A binder for this site on an N-acetyltransferase domain-containing protein from Alphaproteobacteria faces a mixed surface of loops and strands. Aliphatic side chains lie among aspartates, glycines and exposed backbone, so covering the nonpolar parts risks stripping water from polar groups that then need new partners.

Target sequence: MIPGVTVRDMTAADLDAARGLIDQLGYDIPADEMERRFRAVTEADGHHALMVAELDGGIVGLLHIFARPALEKPVEALVQSLVVDQTLRGSGIGRALMDRAEGWARGRGLESVTLHTRATRAEARAFYRALGYDEVAEAMLMRKTLHPE

The starting design is an 89-residue minibinder: SLIEEVRKLNNLTLEETEEKAKEVEEEVRRKGYKNVEILLGPNGDLLNIILRARIEKDGKPYRVLVAARAEKEGGKYVIKAVREYVNPA

The two are predicted to dock like this:
């Protein structure tokens, strides 16, 4: 891993940099919308964690994890997103973010961390397998757009 | 901007990159940057290239980070992405 990487909680001061990372994925989020979404996540009464990786004052990665209760199975931690600057992929930043996220889940007494990745994303699948994740299922993402009445 | 200095490390073997990095460090120092260091992180077919430096502009200190990702093609590492970060020190 590159020396000097620090992983810490995301703050409002990180939002412009976080938008820049998310833009690498093709999302174009206005600054006021990003702030509203950040507030919604952080005000979810401790069920969510947002963290960033910092190197030399630059925000080079982010992770979002949350606890999801369910009726049919124990509450589990879900990684909502993991983004690492493309120029720094393969440098250990993603592992550092995942290590902190797993610590967050353990601190809440959760026994597993789950995520979804596309079956066609061979690099992502190899990354998670190297961290000890098992591929346990394939599922279809089903969506219906709801129109106002 | 130091992006073009890092691009000088394109399309080289690892050994060539190690040698060229020393030359680039000196060139960057001659441009007035301080604490100049190029770090190479090989990992199989992937090479991370990190240039770290400091510069003073208008009396204020800055940290400069240039990150590049290269992939091995035909025994040489070809840079696929480069980004520069400039932040107050």
């Amino acid at each position: 891993m590159i020396p000097g990487v620090t992983v810490r909680d995301m703050t409002a001061a990180d939002l412009d940099a976080a938008r820049g990372l998310i833009d690498q994925l093709g999302y174009d989020i206005p600054a006021d919308e990003m702030e509203r979404r950040f507030r919604a996540v952080t005000e979810a009464d401790g069920h969510h964690a947002l963290m960033v990786a910092e190197l030399d004052g630059g925000i080079v990665g982010l992770l979002h994890i949350f606890a999801r209760p369910a009726l049919e199975k124990p509450v589990e931690a879900l990684v909502q997103s993991l983004v690492v600057d493309q120029t720094l992929r393969g440098s250990g930043i993603g592992r550092a973010l995942m290590d902190r996220a797993e610590g967050w889940a353990r601190g809440r007494g959760l026994e597993s961390v789950t995520l979804h990745t596309r079956a066609t994303r061979a690099e992502a699948r190899a990354f998670y397998r190297a961290l000890g994740y098992d591929e346990v299922a394939e599922a279809m993402l089903m969506r219906k757009t709801l129109h106002p009445e | 901007s130091l992006i073009e200095e890092v691009r000088k490390l394109n399309n080289l073997t690892l050994e060539e990159t190690e040698e060229k990095a020393k030359e680039v460090e000196e060139e960057v120092r001659r441009k007035g940057y301080k604490n100049v260091e190029i770090l190479l992180g090989p990992n199989g077919d992937l090479l991370n290239i990190i240039l770290r430096a400091r510069i003073e502009k208008d009396g204020k200190p800055y940290r400069v980070l240039v990150a590049a990702r290269a992939e091995k093609e035909g025994g040489k590492y070809v840079i696929k992405a480069v980004r520069e970060y400039v932040n107050p020190a």

The binder meets the target with a four-stranded sheet, reaching the target's N-terminal I2 and P3, its L55 to V60 segment, and its D85 to R89 loop. All structures and outcomes here come from prediction, not measurement. Each mutant is made from the incumbent, the best design so far, and compared with it. Replacements are always in the binder.

## Mutant 1: I50→V and R83→L

Binder I50, on strand 2, rests against target I2 and L88, while R83, on strand 4, forms a salt bridge with target D85. With valine and leucine in their places, the mutant ranks lower than the starting design.

V50 still reaches target I2 but not L88, and L83 lies against target T87 with no charge to offer D85. Binder Y85 also loses contact with target G58. Thinner packing and the missing ion pair are both plausible costs, which this mutant cannot separate.

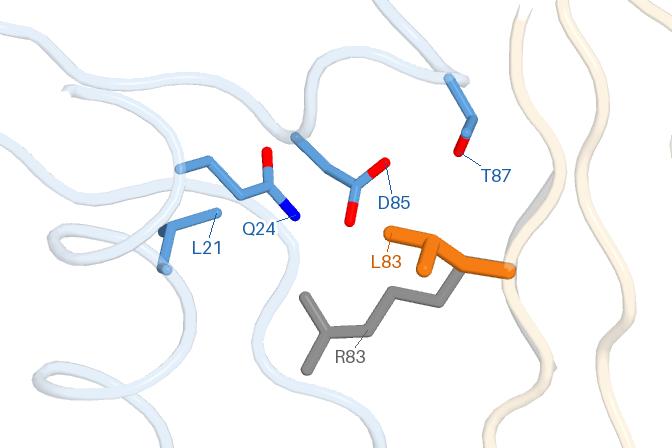
R83→L, with the old side chain in gray, the new one in orange, and target L21, Q24, D85 and T87 in blue. Only one of the repeated predictions is pictured each time, with dashes for its possible hydrogen bonds; only those that persist from model to model count as bonds in the text.

## Mutant 2: G41→L

G41, on binder strand 1, has no stable contact with the target. Leucine here gives a better predicted binder, which becomes the incumbent.

L41 packs against target I2, and binder R69 gains a hydrogen bond to the backbone of target R89. The likely benefit is that leucine extends the nonpolar cover around I2, where glycine has no side chain to contribute.

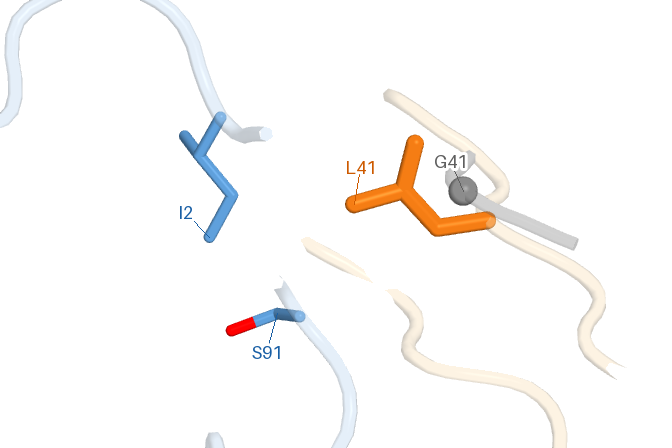
G41→L beside target I2 and S91.

## Mutant 3: A89→V

Binder A89 sits in a loop and makes no lasting target contact. Replacing it with valine leaves the ranking essentially unchanged, so alanine stays. Valine finds no partner either, which presumably explains why its extra bulk matters so little.

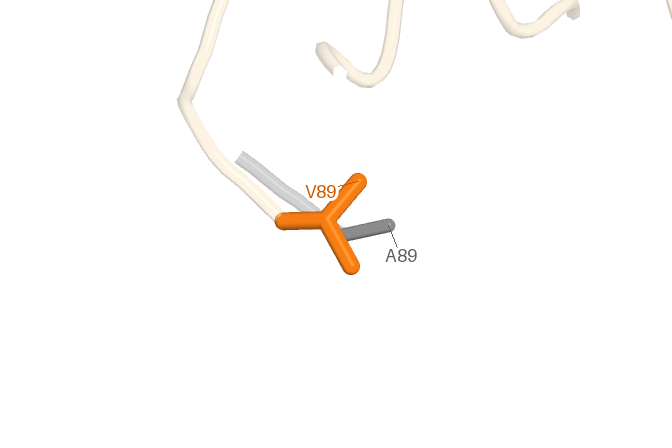
A89→V, with no target residue near enough to draw.

## Mutant 4: R52→V and A67→F

On strand 2, binder R52 hydrogen-bonds to the backbone of target P3 and pairs with target D56. A67, on strand 3, lies against target T87 and L88. Together the replacements are predicted to impair binding severely.

The mutant has no reliably modelled complex from which to read contacts. Valine cannot make either of arginine's polar interactions, and a phenyl ring may not fit where a methyl group meets the target loop. Either replacement, or both, could be responsible.

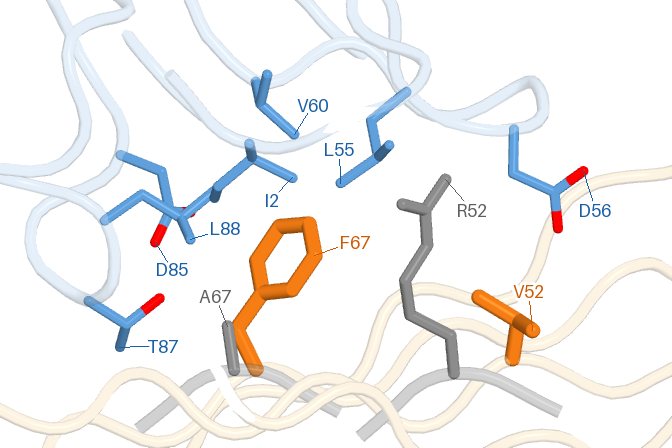
R52→V and A67→F among target residues including I2, D56, T87 and L88.

## Mutant 5: I50→R and R69→I

In the incumbent, I50 touches target I2. Binder R69, on strand 3, lies along target T87, bonds to the R89 backbone and forms a salt bridge with E123. The mutant scores far below the incumbent.

Its placement on the target is too uncertain to describe. The exchange probably mismatches the chemistry, bringing a charge to a nonpolar patch and a hydrocarbon to polar partners, although the share of each is unknown.

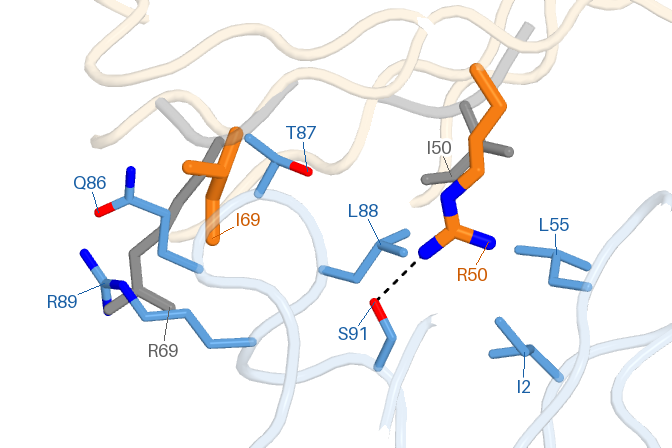
I50→R and R69→I near target residues including I2, T87, L88 and R89.

## Mutant 6: R63→W and N87→R

Binder R63, on strand 3, leans on target D56, and binder N87, on strand 4, sits against target G57. With both replaced, the modelled interaction gets much weaker.

W63 holds no consistent contact, R87 stays against G57, and binder R69 loses its bond to the target R89 backbone. Removing a positive side chain beside D56 may contribute, but these modest contact changes do not fully explain so large a drop.

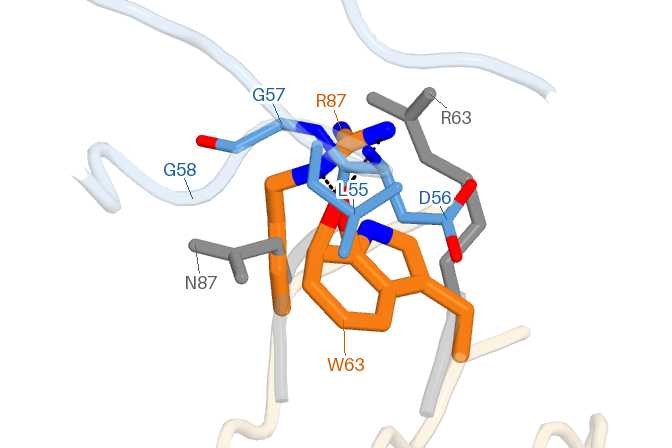
R63→W and N87→R with target L55, D56, G57 and G58.

## Mutant 7: R83→L

Binder R83, the salt-bridge partner of target D85, now changes to leucine on its own. The result is a poorer predicted binder.

L83 again settles against target T87. Binder Y85 gains packing with target D85, while binder R69 loses its bond to the target R89 backbone. The replacement is thus unfavorable even with I50 intact, probably because nonpolar contact does not make up for the lost charge pair.

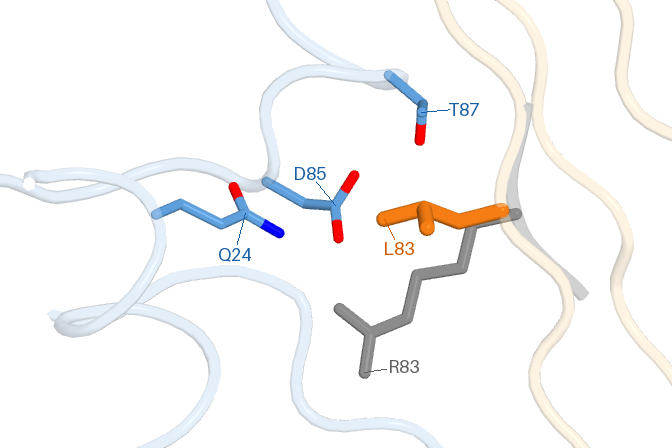
R83→L with target Q24, D85 and T87.

## Mutant 8: V82→T

V82, on binder strand 4, only grazes target T87. The threonine mutant scores about level with the incumbent and is not kept. T82 makes the same marginal contact, suggesting that exchanging a methyl for a hydroxyl here is too peripheral to matter.

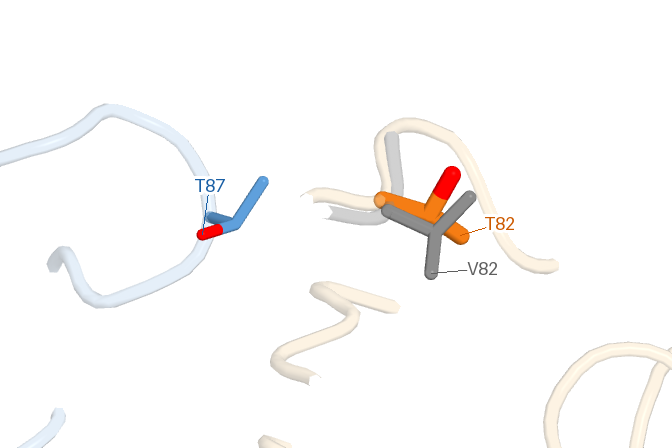
V82→T next to target T87.

## Mutant 9: N35→D

N35 lies in a binder loop without a regular target partner. Aspartate makes no appreciable difference to predicted binding, and the incumbent stands. D35 also stays out of contact, so its negative charge appears to go unnoticed by the target.

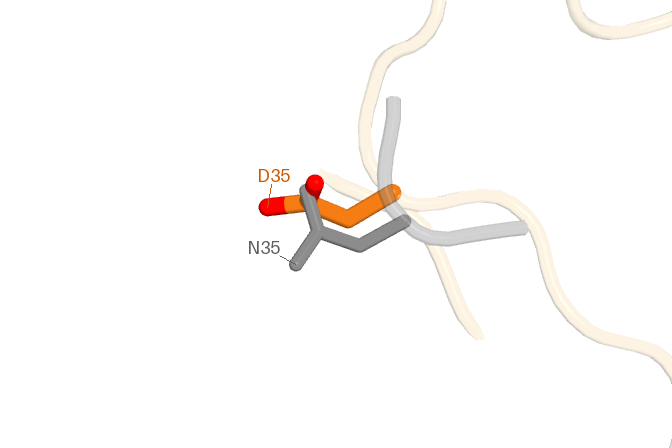
N35→D, with no target residue within drawing distance.

## Mutant 10: N48→D

Binder N48, on strand 2, hydrogen-bonds to the backbone of target T87 and R89. With aspartate in its place, the design ranks far lower.

No dependable binding arrangement emerges. Aspartate has nearly the shape of asparagine, but trades the amide's hydrogen-bond donor for a negative charge. If it faces the loop's carbonyl oxygens, it would lose its water without gaining bonds in return.

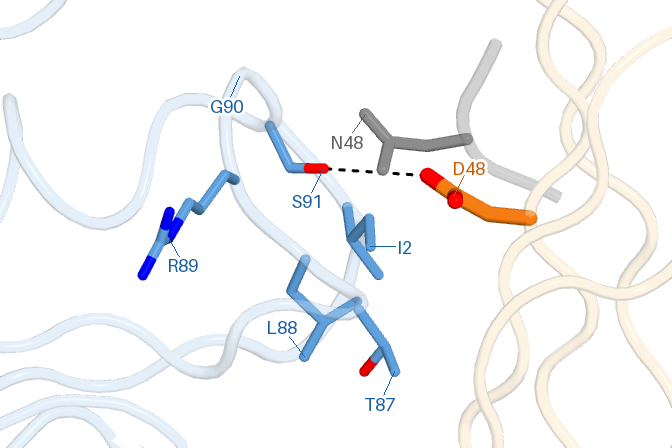
N48→D with target I2 and the loop from T87 to S91.

## Mutant 11: P61→L and Y85→W

P61, on binder strand 3, has no persistent target contact. Binder Y85, on strand 4, covers target G58 and V60 and hydrogen-bonds to target D85. The modelled interaction gets much stronger with this pair of replacements, and both join L41 in the new incumbent.

W85 gives up the hydrogen bond but packs across target G58, V60, D85 and L88, while L61 remains out of contact. The broader indole plausibly helps by spanning two target segments. Removing proline could also regularize the binder's strand, so neither replacement can take sole credit.

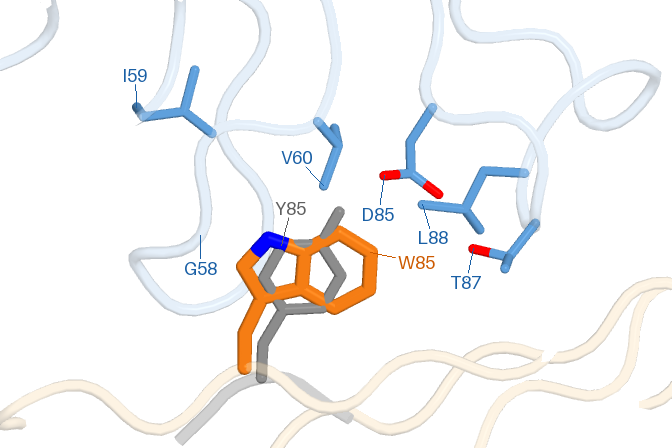
Y85→W amid target G58, I59, V60, D85, T87 and L88.

## Mutant 12: L41→H and W85→Y

Binder L41 rests on target I2, and W85 spans target G58, V60, D85 and L88. Introducing histidine and restoring tyrosine produces a much poorer predicted binder.

H41 merely brushes target M1. Y85 recovers the hydrogen bond to target D85 but does not reach L88, and binder R69 loses its salt bridge with target E123. Reduced nonpolar cover at the two positions is a likely cause, and L61 does not make up for it.

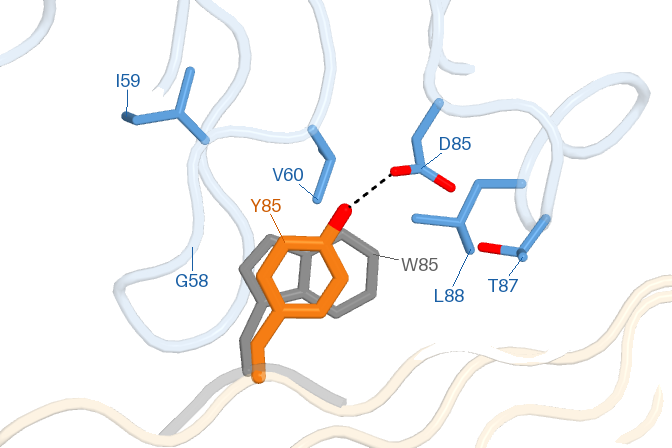
W85→Y with target residues including G58, V60, D85 and L88.

## Mutant 13: L65→V and W85→R

Binder L65, on strand 3, meets target L55, while W85 lies over target G58, V60, D85 and L88. This mutant scores below the incumbent.

V65 touches target D56 instead of L55. R85 keeps contact with target V60 and D85 and forms a salt bridge with the latter, but leaves G58 and L88. Binder R69 also comes close to the like charge of target R89. The added ion pair apparently fails to offset the lost packing and possible repulsion.

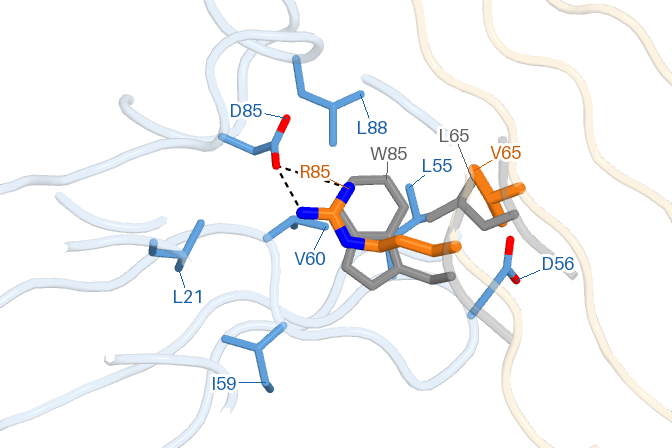
L65→V and W85→R near target residues including L55, D56, V60, D85 and L88.

## Mutant 14: N48→H and R83→K

Binder N48 bonds to the backbone of target T87 and R89 and touches S91, and binder R83 pairs with target D85. The modelled interaction holds roughly steady after both replacements, and neither is carried forward.

H48 keeps the bond to R89 and packs against target L88, G90 and S91, while K83 preserves the salt bridge. Binder A81 gains contact with target T87, but binder R69 and W85 lose target E123 and L88, respectively. Each new residue seems to retain the essential chemistry, although opposing effects could also cancel.

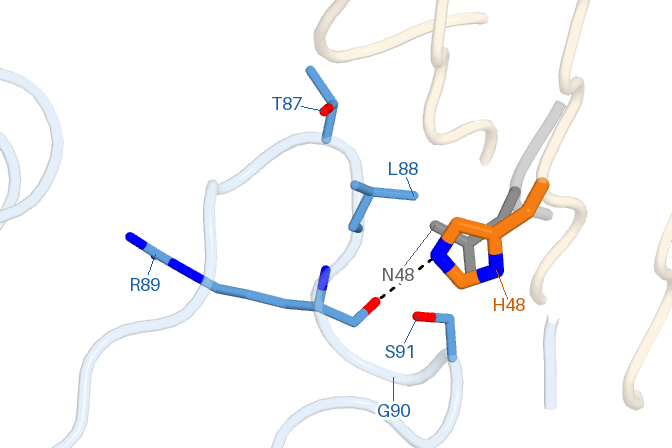
N48→H alongside target T87, L88, R89, G90 and S91.

## Mutant 15: A81→S

A81, on binder strand 4, sits against target Q86. Serine is predicted to leave binding about the same and is not adopted. S81 keeps that contact, and its hydroxyl appears to add no useful interaction.

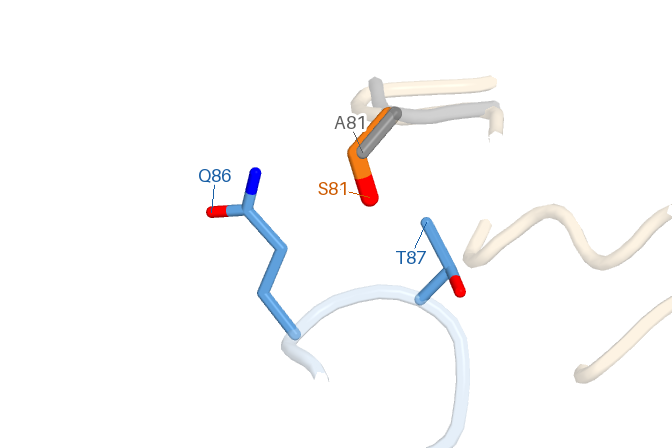
A81→S beside target Q86 and T87.

## Mutant 16: N48→E

Glutamate replaces binder N48, the amide that touches target S91 and bonds to the T87 and R89 backbone. The change is predicted to impair binding greatly.

E48 lies against target L88 and makes neither hydrogen bond. Both acidic replacements fare badly here, whereas histidine is tolerated alongside K83. The pattern suggests that this loop needs a hydrogen-bond donor and disfavors a carboxylate.

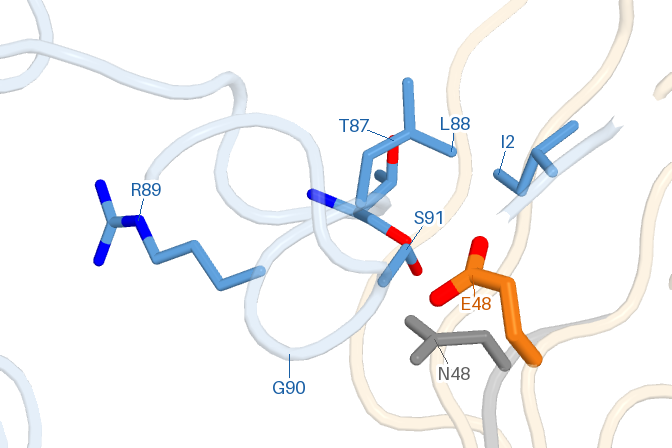
N48→E with target I2 and residues T87 to S91.

## Mutant 17: A81→Y

Binder A81, whose methyl group touches target Q86, becomes tyrosine. The mutant ranks about even with the incumbent, so alanine remains. Y81 reaches both Q86 and T87 on the target, which suggests room for a ring but little to gain from it.

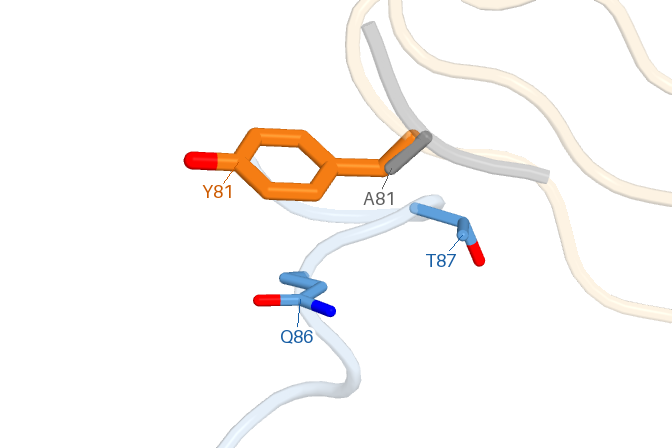
A81→Y beside target Q86 and T87.

## The final design

Mutant 11 is the best design overall. It carries G41→L, P61→L and Y85→W, ranks far higher than the start, and has a confidently predicted interface.

Final sequence: SLIEEVRKLNNLTLEETEEKAKEVEEEVRRKGYKNVEILLLPNGDLLNIILRARIEKDGKLYRVLVAARAEKEGGKYVIKAVREWVNPA

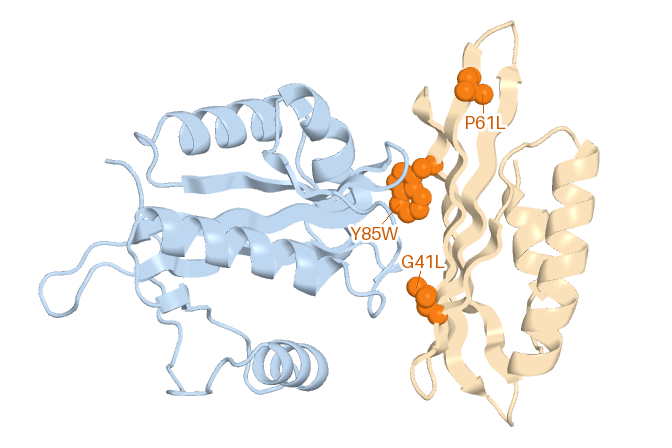
The whole final complex, with the target in pale blue, the binder in pale orange, and side chains that differ from the start as orange spheres.

## What this target wants

The predictions favor broad nonpolar cover from the binder's sheet: L41 on target I2, I50 on target I2 and L88, L65 on target L55, and W85 across target G58, V60, D85 and L88. Among these, only L41 is supported by a single replacement, and evidence for the rest, as for L61, comes from pairs.

They also favor matched polar partners. Binder position 48 suits a hydrogen-bond donor for the target's loop backbone, asparagine or perhaps histidine, and position 83 suits a positive charge for target D85, arginine or perhaps lysine. Binder R52 and R63 near target D56, and binder R69 near target T87 and E123, look worth keeping, though each is replaced only together with another residue.

The clearest things to avoid in the modelled binder are an acid at position 48 and an uncharged side chain such as leucine at 83. Bulk at 67 and charge at 50 are suspect. The replacements tried at binder positions 35, 81, 82 and 89 make little predicted difference.